# Minibinder mutations against a Streptomyces Knr4/Smi1-like domain-containing protein

Target sequence: MAPPSPLTVEEWRAFLDEHNTNIFESAYVRVAIEEGTPLMSPERWEAGWAGAQPASEEAIVAVEERLEVRLPPSYRNFLKVSNGWEYVGPVDLFPLESIGWFTDLDEGLIEAWAGPEYFEEYLAVLKRCVLIGQDDGGSGCWWLLHVDGAGEDGECTAYGWWAGSGEVPERYDDFAALVRREAKTFL

Starting binder: MNFLLKIYYLQYFLKQVKYIYFKFLLLLAYLKENKDASPEEIKEKIERFLEKVEKVDKRFQKVEEILFK

Backbone model:
Amino acid sequence: MAPPSPLTVEEWRAFLDEHNTNIFESAYVRVAIEEGTPLMSPERWEAGWAGAQPASEEAIVAVEERLEVRLPPSYRNFLKVSNGWEYVGPVDLFPLESIGWFTDLDEGLIEAWAGPEYFEEYLAVLKRCVLIGQDDGGSGCWWLLHVDGAGEDGECTAYGWWAGSGEVPERYDDFAALVRREAKTFL
Amino acid sequence: MNFLLKIYYLQYFLKQVKYIYFKFLLLLAYLKENKDASPEEIKEKIERFLEKVEKVDKRFQKVEEILFK
Repeated sequence: MAPPSPLTVEEWRAFLDEHNTNIFESAYVRVAIEEGTPLMSPERWEAGWAGAQPASEEAIVAVEERLEVRLPPSYRNFLKVSNGWEYVGPVDLFPLESIGWFTDLDEGLIEAWAGPEYFEEYLAVLKRCVLIGQDDGGSGCWWLLHVDGAGEDGECTAYGWWAGSGEVPERYDDFAALVRREAKTFL
Repeated sequence: MNFLLKIYYLQYFLKQVKYIYFKFLLLLAYLKENKDASPEEIKEKIERFLEKVEKVDKRFQKVEEILFK
């Protein structure tokens, strides 16, 4: 069994408090903002908190019903701490109200990749992904949950994808693994 | 080659260049503020920066092979 397990609500709270400190103490983030990069809304920057209010169980269930999926426990537990997040690695995580099927939210991108043979197996995967975050700066980084592959623990594969990199989506065992790896970047 | 993919490539490229530029500014600030640092510390900082540049360069070469062949 891999050492990283899905984060509980308490573990997410601790992780996000630490990540928030890392953002606001980062020399890289400070330089980027001073150079005019809009990494975070002015309200959150001034408040010193990159997160949002917790999502209710009712709000989570409503989205699951709308999308006809079950969201993995690690992602549900994150949402119970913060309904979205501005600046985690290369992306902002969407509030629950903004997540949806990747094909519904960015339909031209998947079709753009229909040509290369090495990408063919990922076309079907991407069509069954929920888009949960993207790069606010427009650099084409997407965070995705492949909801068809849930294991017995309810966790599904997560992907981080830089569409312009020429690379296939990078696979992570679950949402928590994706966040733990990528939160260290761009700091 | 698909025009949309070229747009995404340029956006990805600009993100990588901006990242390297900001890290370079941090390296310059470090050197200015740490003139008493040991040669070994300075060498390590420079080498870590150059490793980032090399990673970006390799990604560039790979993307060029995909998009422009």

All structures and effects on binding described here are computed predictions, not measurements.

## Step 1: Tyr9Leu+Leu26Ser

After Tyr9Leu+Leu26Ser, the binder is predicted to bind far more loosely, so the starting design remains the incumbent, the best so far. Binder Tyr9 only grazes target Gly164, whereas Leu26 rests against target Ala27, Tyr28 and Val31. The variant cannot be placed reliably. Small, polar serine plausibly suits that nonpolar helical patch poorly, although either mutation could be responsible.

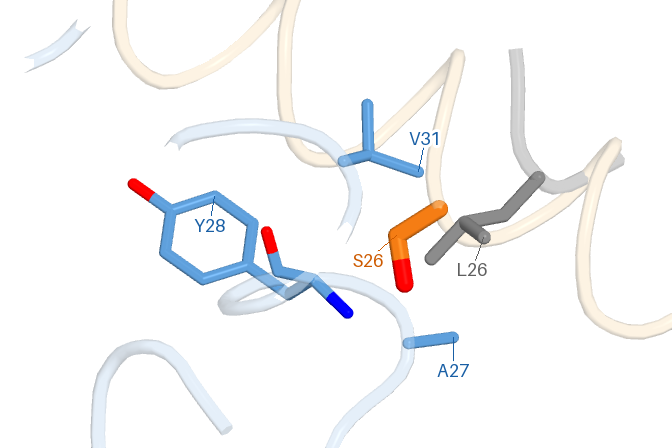
Leu26Ser, with the old side chain gray, the new one orange, and target Ala27, Tyr28 and Val31 blue. These views use one predicted model apiece and draw its polar contacts as dashes; the text counts only contacts that most of the models share.

## Step 2: Lys18His+Lys23Tyr

Here Lys18His+Lys23Tyr sharply lowers predicted binding. Binder Lys18 hardly reaches target Thr37, but Lys23 lies against target Tyr28 and hydrogen-bonds to the backbone of Leu187. No dependable complex emerges, perhaps because a rigid tyrosine cannot reproduce lysine's flexible reach.

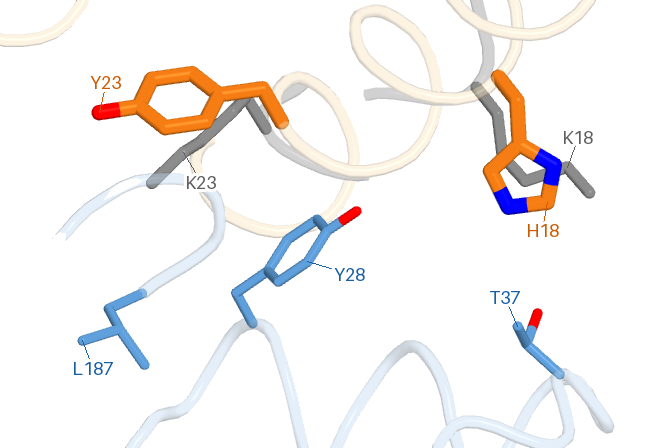
Lys18His+Lys23Tyr with target Tyr28, Thr37 and Leu187.

## Step 3: Tyr9Phe+Phe22Ile

Tyr9Phe+Phe22Ile leaves modelled binding about as it is, and the incumbent stays. Binder Phe9 still skims target Gly164, and Ile22 keeps target Tyr28, Val31 and Ala32 while losing Glu35. Binder Leu25 also loses that glutamate, and Tyr8 loses target Gly140 and Ala163. Neither the hydroxyl at position 9 nor the ring at 22 appears essential.

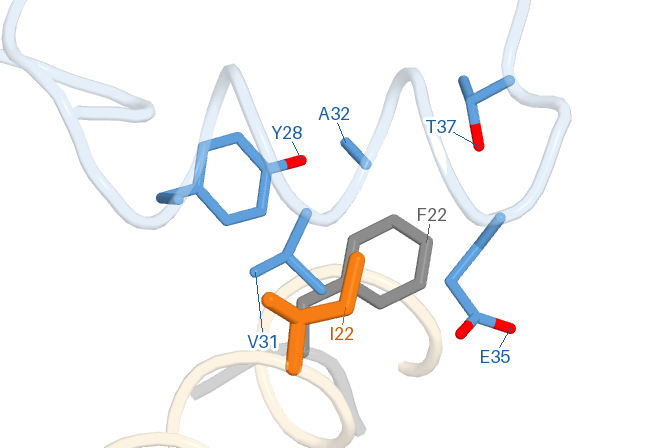
Phe22Ile with target Tyr28, Val31, Ala32 and Glu35.

## Step 4: Tyr12Asn+Phe22Lys

As a result of Tyr12Asn+Phe22Lys, computed affinity decreases greatly. Binder Tyr12 covers target Trp162, Gly164 and Ser165, and Phe22 covers the target helix around Val31. The variant has no reliable placement. Removing aromatic surface at one site and putting charge against the other may both contribute.

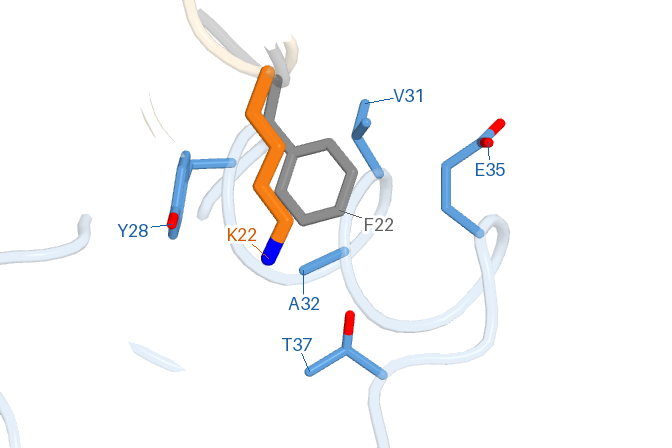
Phe22Lys overlaid on the incumbent's pose, with target Tyr28, Val31, Ala32 and Glu35.

## Step 5: Tyr8Arg+Tyr12Gln

The Tyr8Arg+Tyr12Gln variant is expected to bind much more weakly than the incumbent. Binder Tyr8 nestles among target Leu109, Gly140, Trp142 and Ala163, one helical turn from binder Tyr12. With both rings gone, the binding mode is uncertain. Flexible polar side chains probably substitute poorly beside the target's tryptophans.

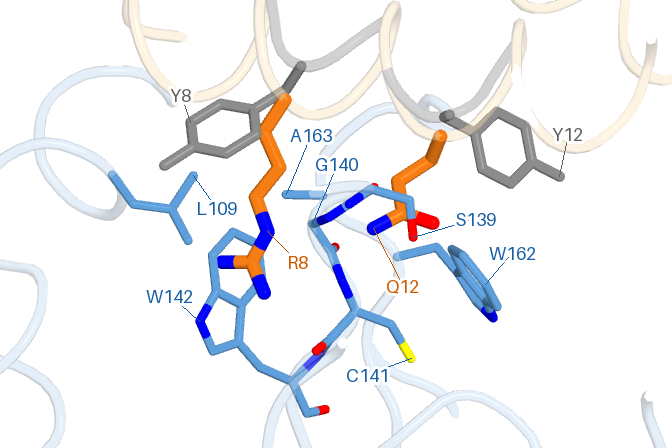
Tyr8Arg+Tyr12Gln overlaid on the incumbent's pose, with target Leu109, Trp142 and Trp162.

## Step 6: Tyr19His+Lys62Ala

After Tyr19His+Lys62Ala, predicted binding is far looser. In the incumbent, Tyr19 contacts target Tyr28 and Phe186, while Lys62, on the second helix, forms a salt bridge with target Glu167. The variant yields no convincing complex. Histidine offers less nonpolar surface and alanine cannot pair with glutamate, so either loss could matter.

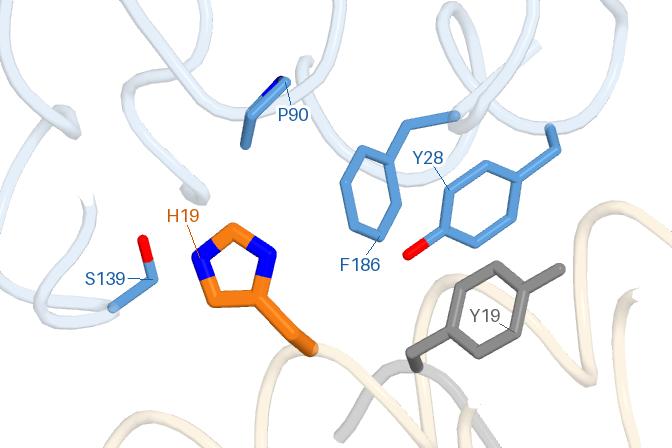
Tyr19His with target Tyr28 and Phe186.

## Step 7: Leu4Met

Here Leu4Met alone lowers computed binding steeply. Binder Leu4 sits against Gly108 and Ala112 on a target helix, and the variant has no trustworthy pose. Branched leucine may fit there better than flexible methionine, but the contacts do not explain so large an effect.

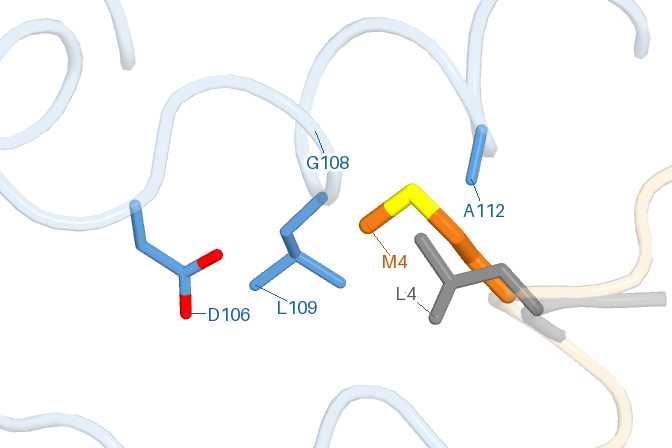
Leu4Met overlaid on the incumbent's pose, with target Gly108, Leu109 and Ala112.

## Step 8: Val63Ala

The predicted effect of Val63Ala is to weaken binding greatly. Val63, on the binder's second helix, touches target Ser165, and with alanine the binder cannot be positioned with confidence. Valine's extra bulk may support that contact or brace the binder's own helices.

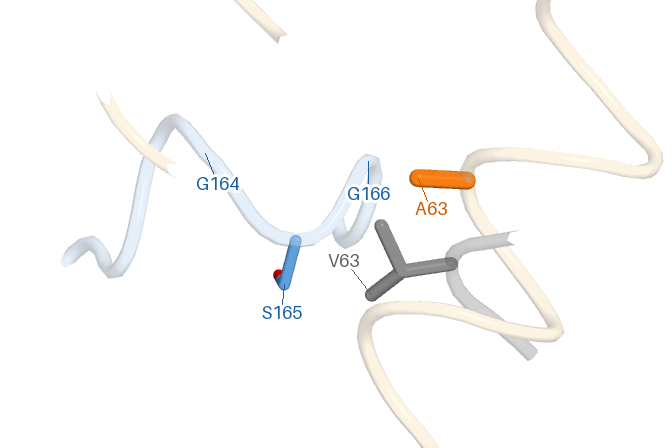
Val63Ala with target Gly164, Ser165 and Gly166.

## Step 9: Asn2Ile+Gln11Asn

As a result of Asn2Ile+Gln11Asn, modelled affinity decreases. Binder Asn2, in a loop, meets target Ala112, while Gln11 touches target Ser139 and hydrogen-bonds to the backbone of Gly138. The variant's contacts are uncertain. Lost polarity at position 2 or shorter reach at 11 could account for the decline.

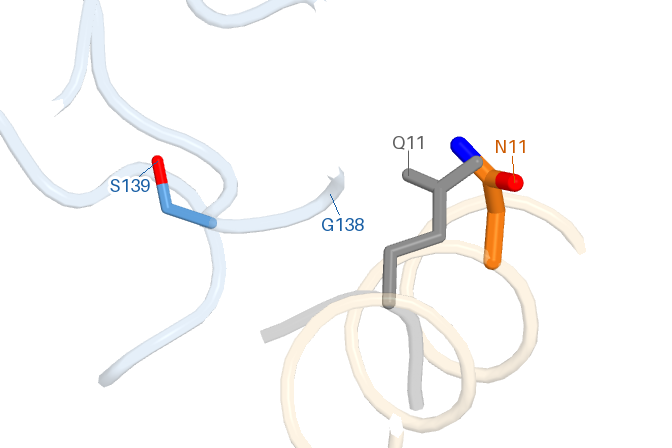
Gln11Asn with target Gly138 and Ser139.

## Step 10: Ile7Tyr

The Ile7Tyr variant is expected to bind more strongly and becomes the incumbent. Binder Ile7 has no persistent target contact, whereas Tyr7 just reaches target Gly138. Binder Tyr8 gains target Ser139, although Gln11 loses its hydrogen bond to target Gly138. The helix may settle differently against this loop, but the contacts do not clearly explain the gain.

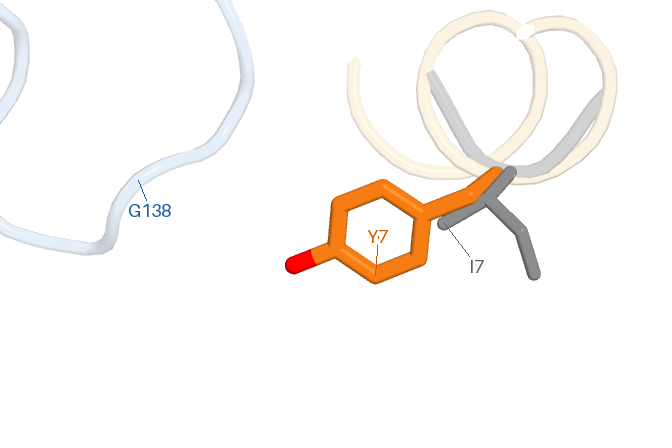
Ile7Tyr with target Gly138.

## Step 11: Phe22Leu+Lys23Gln

After Phe22Leu+Lys23Gln, the binder is predicted to bind more loosely than the Tyr7 incumbent. Binder Leu22 loses target Val31, and Gln23 keeps target Tyr28 but lacks the hydrogen bond to Leu187. Binder Lys15 and Leu26 also lose target Phe186 and Val31, respectively. New hydrogen bonds from binder Lys18 to target Thr37 and binder Tyr21 to target Glu35 apparently do not compensate.

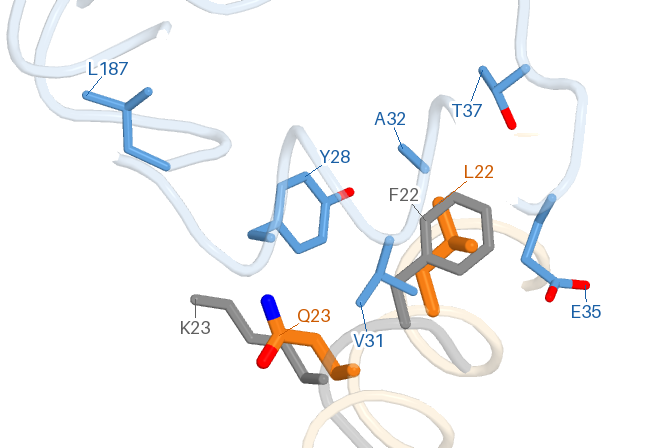
Phe22Leu+Lys23Gln with target Tyr28, Val31, Glu35 and Leu187.

## Step 12: Tyr21Asn+Leu25Asn

Here Tyr21Asn+Leu25Asn greatly lowers predicted binding. Binder Tyr21 brushes target Glu35, and Leu25 leans on target Val31 and Glu35. The variant finds no well-defined pose. Asparagine is short, polar and a poor helix former, so both the contact surface and the binder helix may suffer.

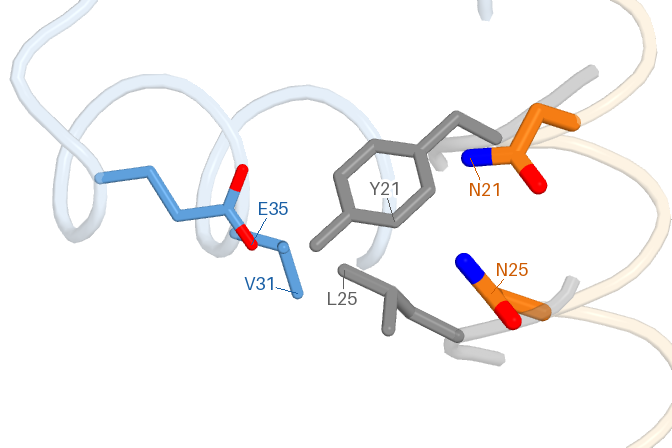
Tyr21Asn+Leu25Asn with target Val31 and Glu35.

## Step 13: Leu4Ile+Tyr12Lys

The computed effect of Leu4Ile+Tyr12Lys is to weaken binding severely. In the incumbent, Leu4 meets target Leu109 and Ala112, and Tyr12 covers target Trp162, Gly164 and Ser165. No reliable arrangement is found for the variant. Altered branching at 4 and charge replacing the ring at 12 are both plausible causes, consistent with earlier losses involving these positions.

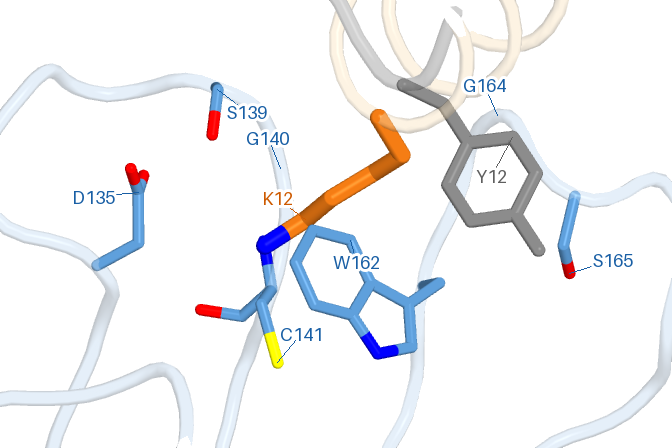
Tyr12Lys overlaid on the incumbent's pose, with target Trp162, Gly164 and Ser165.

## Step 14: Leu5Gln+Leu26Val

As a result of Leu5Gln+Leu26Val, predicted affinity increases greatly, and both mutations join the incumbent. Binder Leu5 lies against target Ala112 and Trp113. Gln5 keeps the tryptophan contact, reaches target Pro116 and hydrogen-bonds to the Ala112 backbone, as binder Asn2 now also does. Binder Val26 retains leucine's contacts with target Ala27, Tyr28 and Val31. The new hydrogen bonds offer a reasonable explanation, but neither mutation is tested alone.

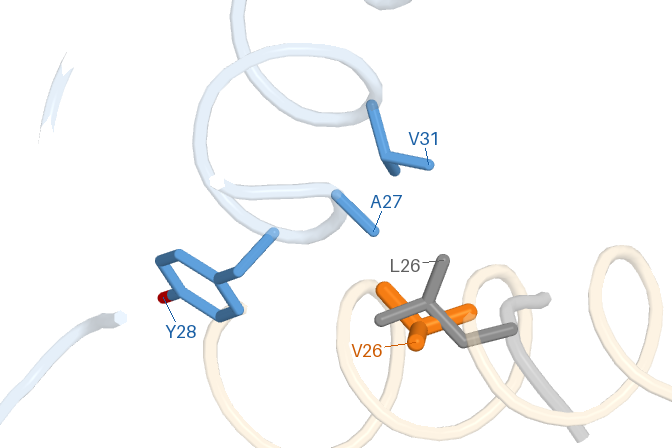
Leu26Val with target Ala27, Tyr28 and Val31.

## Step 15: Gln5Leu+Tyr8Arg

The Gln5Leu+Tyr8Arg variant is expected to bind far more weakly than the new incumbent. The binder shifts, and both hydrogen bonds to target Ala112 disappear. Binder Arg8 forms a salt bridge with target Glu107 but keeps only Trp142 from the tyrosine's broad pocket. The charge pair seems a poor exchange, though the reversal at position 5 may share responsibility.

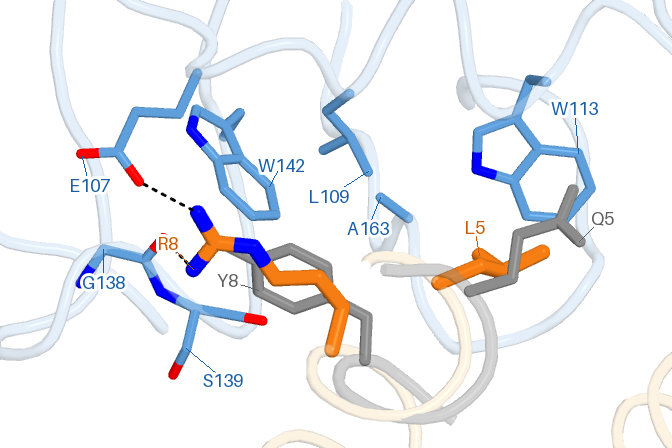
Gln5Leu+Tyr8Arg with target Glu107, Leu109, Trp113 and Trp142.

## Step 16: Phe22Leu

After Phe22Leu, the binder is predicted to bind about as before, and the incumbent keeps Phe22. Leucine again loses target Val31, while binder Lys18 and Tyr21 hydrogen-bond to target Thr37 and Glu35. This tolerance points to Lys23Gln as the likelier cause of the decline in step 11, although the surrounding sequence differs.

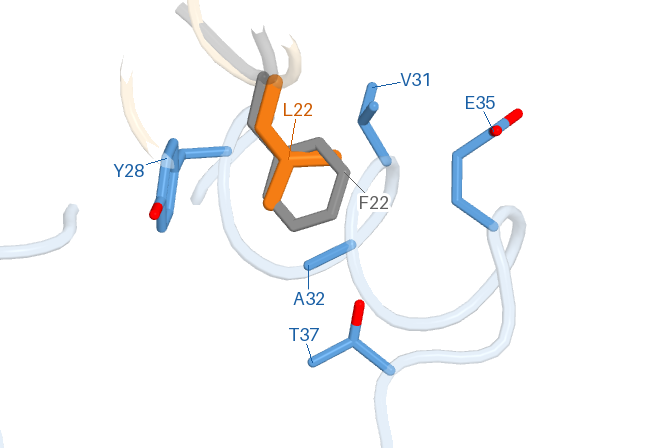
Phe22Leu with target Tyr28, Val31, Glu35 and Thr37.

## Step 17: Tyr9Phe+Gln16Phe

Here Tyr9Phe+Gln16Phe raises modelled binding, and both mutations are kept. Binder Gln16 has no lasting target contact, whereas Phe16 lies against target Trp162 and Phe186. Phe9 touches target Gly164 more lightly than tyrosine does. Binder Ile66 and Leu67 gain target Glu167 and Gly166, while binder Gln5 and Tyr21 lose target Pro116 and Glu35. The added aromatic contact may explain the improvement, but the two mutations are not separated.

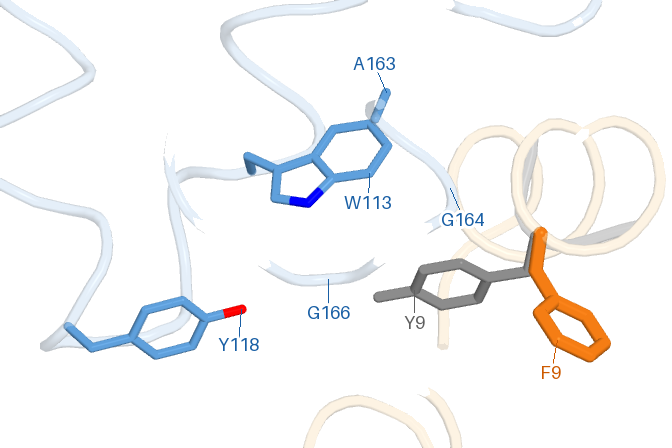
Tyr9Phe with target Trp113, Tyr118 and Gly164.

## Leu5Gln+Ile7Tyr+Tyr9Phe+Gln16Phe+Leu26Val

The best design combines steps 10, 14 and 17. It has a confidently modelled interface and is predicted to bind far more strongly than the starting binder.

Final binder: MNFLQKYYFLQYFLKFVKYIYFKFLVLLAYLKENKDASPEEIKEKIERFLEKVEKVDKRFQKVEEILFK

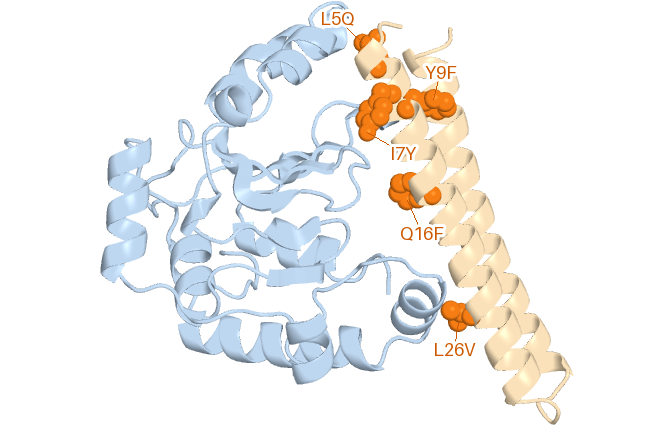
The final complex, with the target pale blue, the binder pale orange and side chains that differ from the start as orange spheres.

## What the predictions favor

The predictions favor an aromatic face on the binder's first helix, with Tyr8, Tyr12, Phe16 and Tyr19 against a target surface rich in tryptophan and other rings. Polar groups complement it: binder Asn2 and Gln5 hydrogen-bond to the backbone of target Ala112, and binder Lys23 to that of target Leu187. Binder Lys15, never varied, pairs with target Asp135, and binder Lys62 with target Glu167.

Binder positions 22, 25 and 26 appear to need nonpolar side chains for the target helix around Val31, with some freedom of size at 22 and 26. Leu4 and Val63 are best retained, since even a modest single mutation at either sharply reduces predicted binding. The paired mutations argue, less directly, against polar or charged replacements for the central rings or nonpolar contacts at 22, 25 and 26, even when a new salt bridge forms.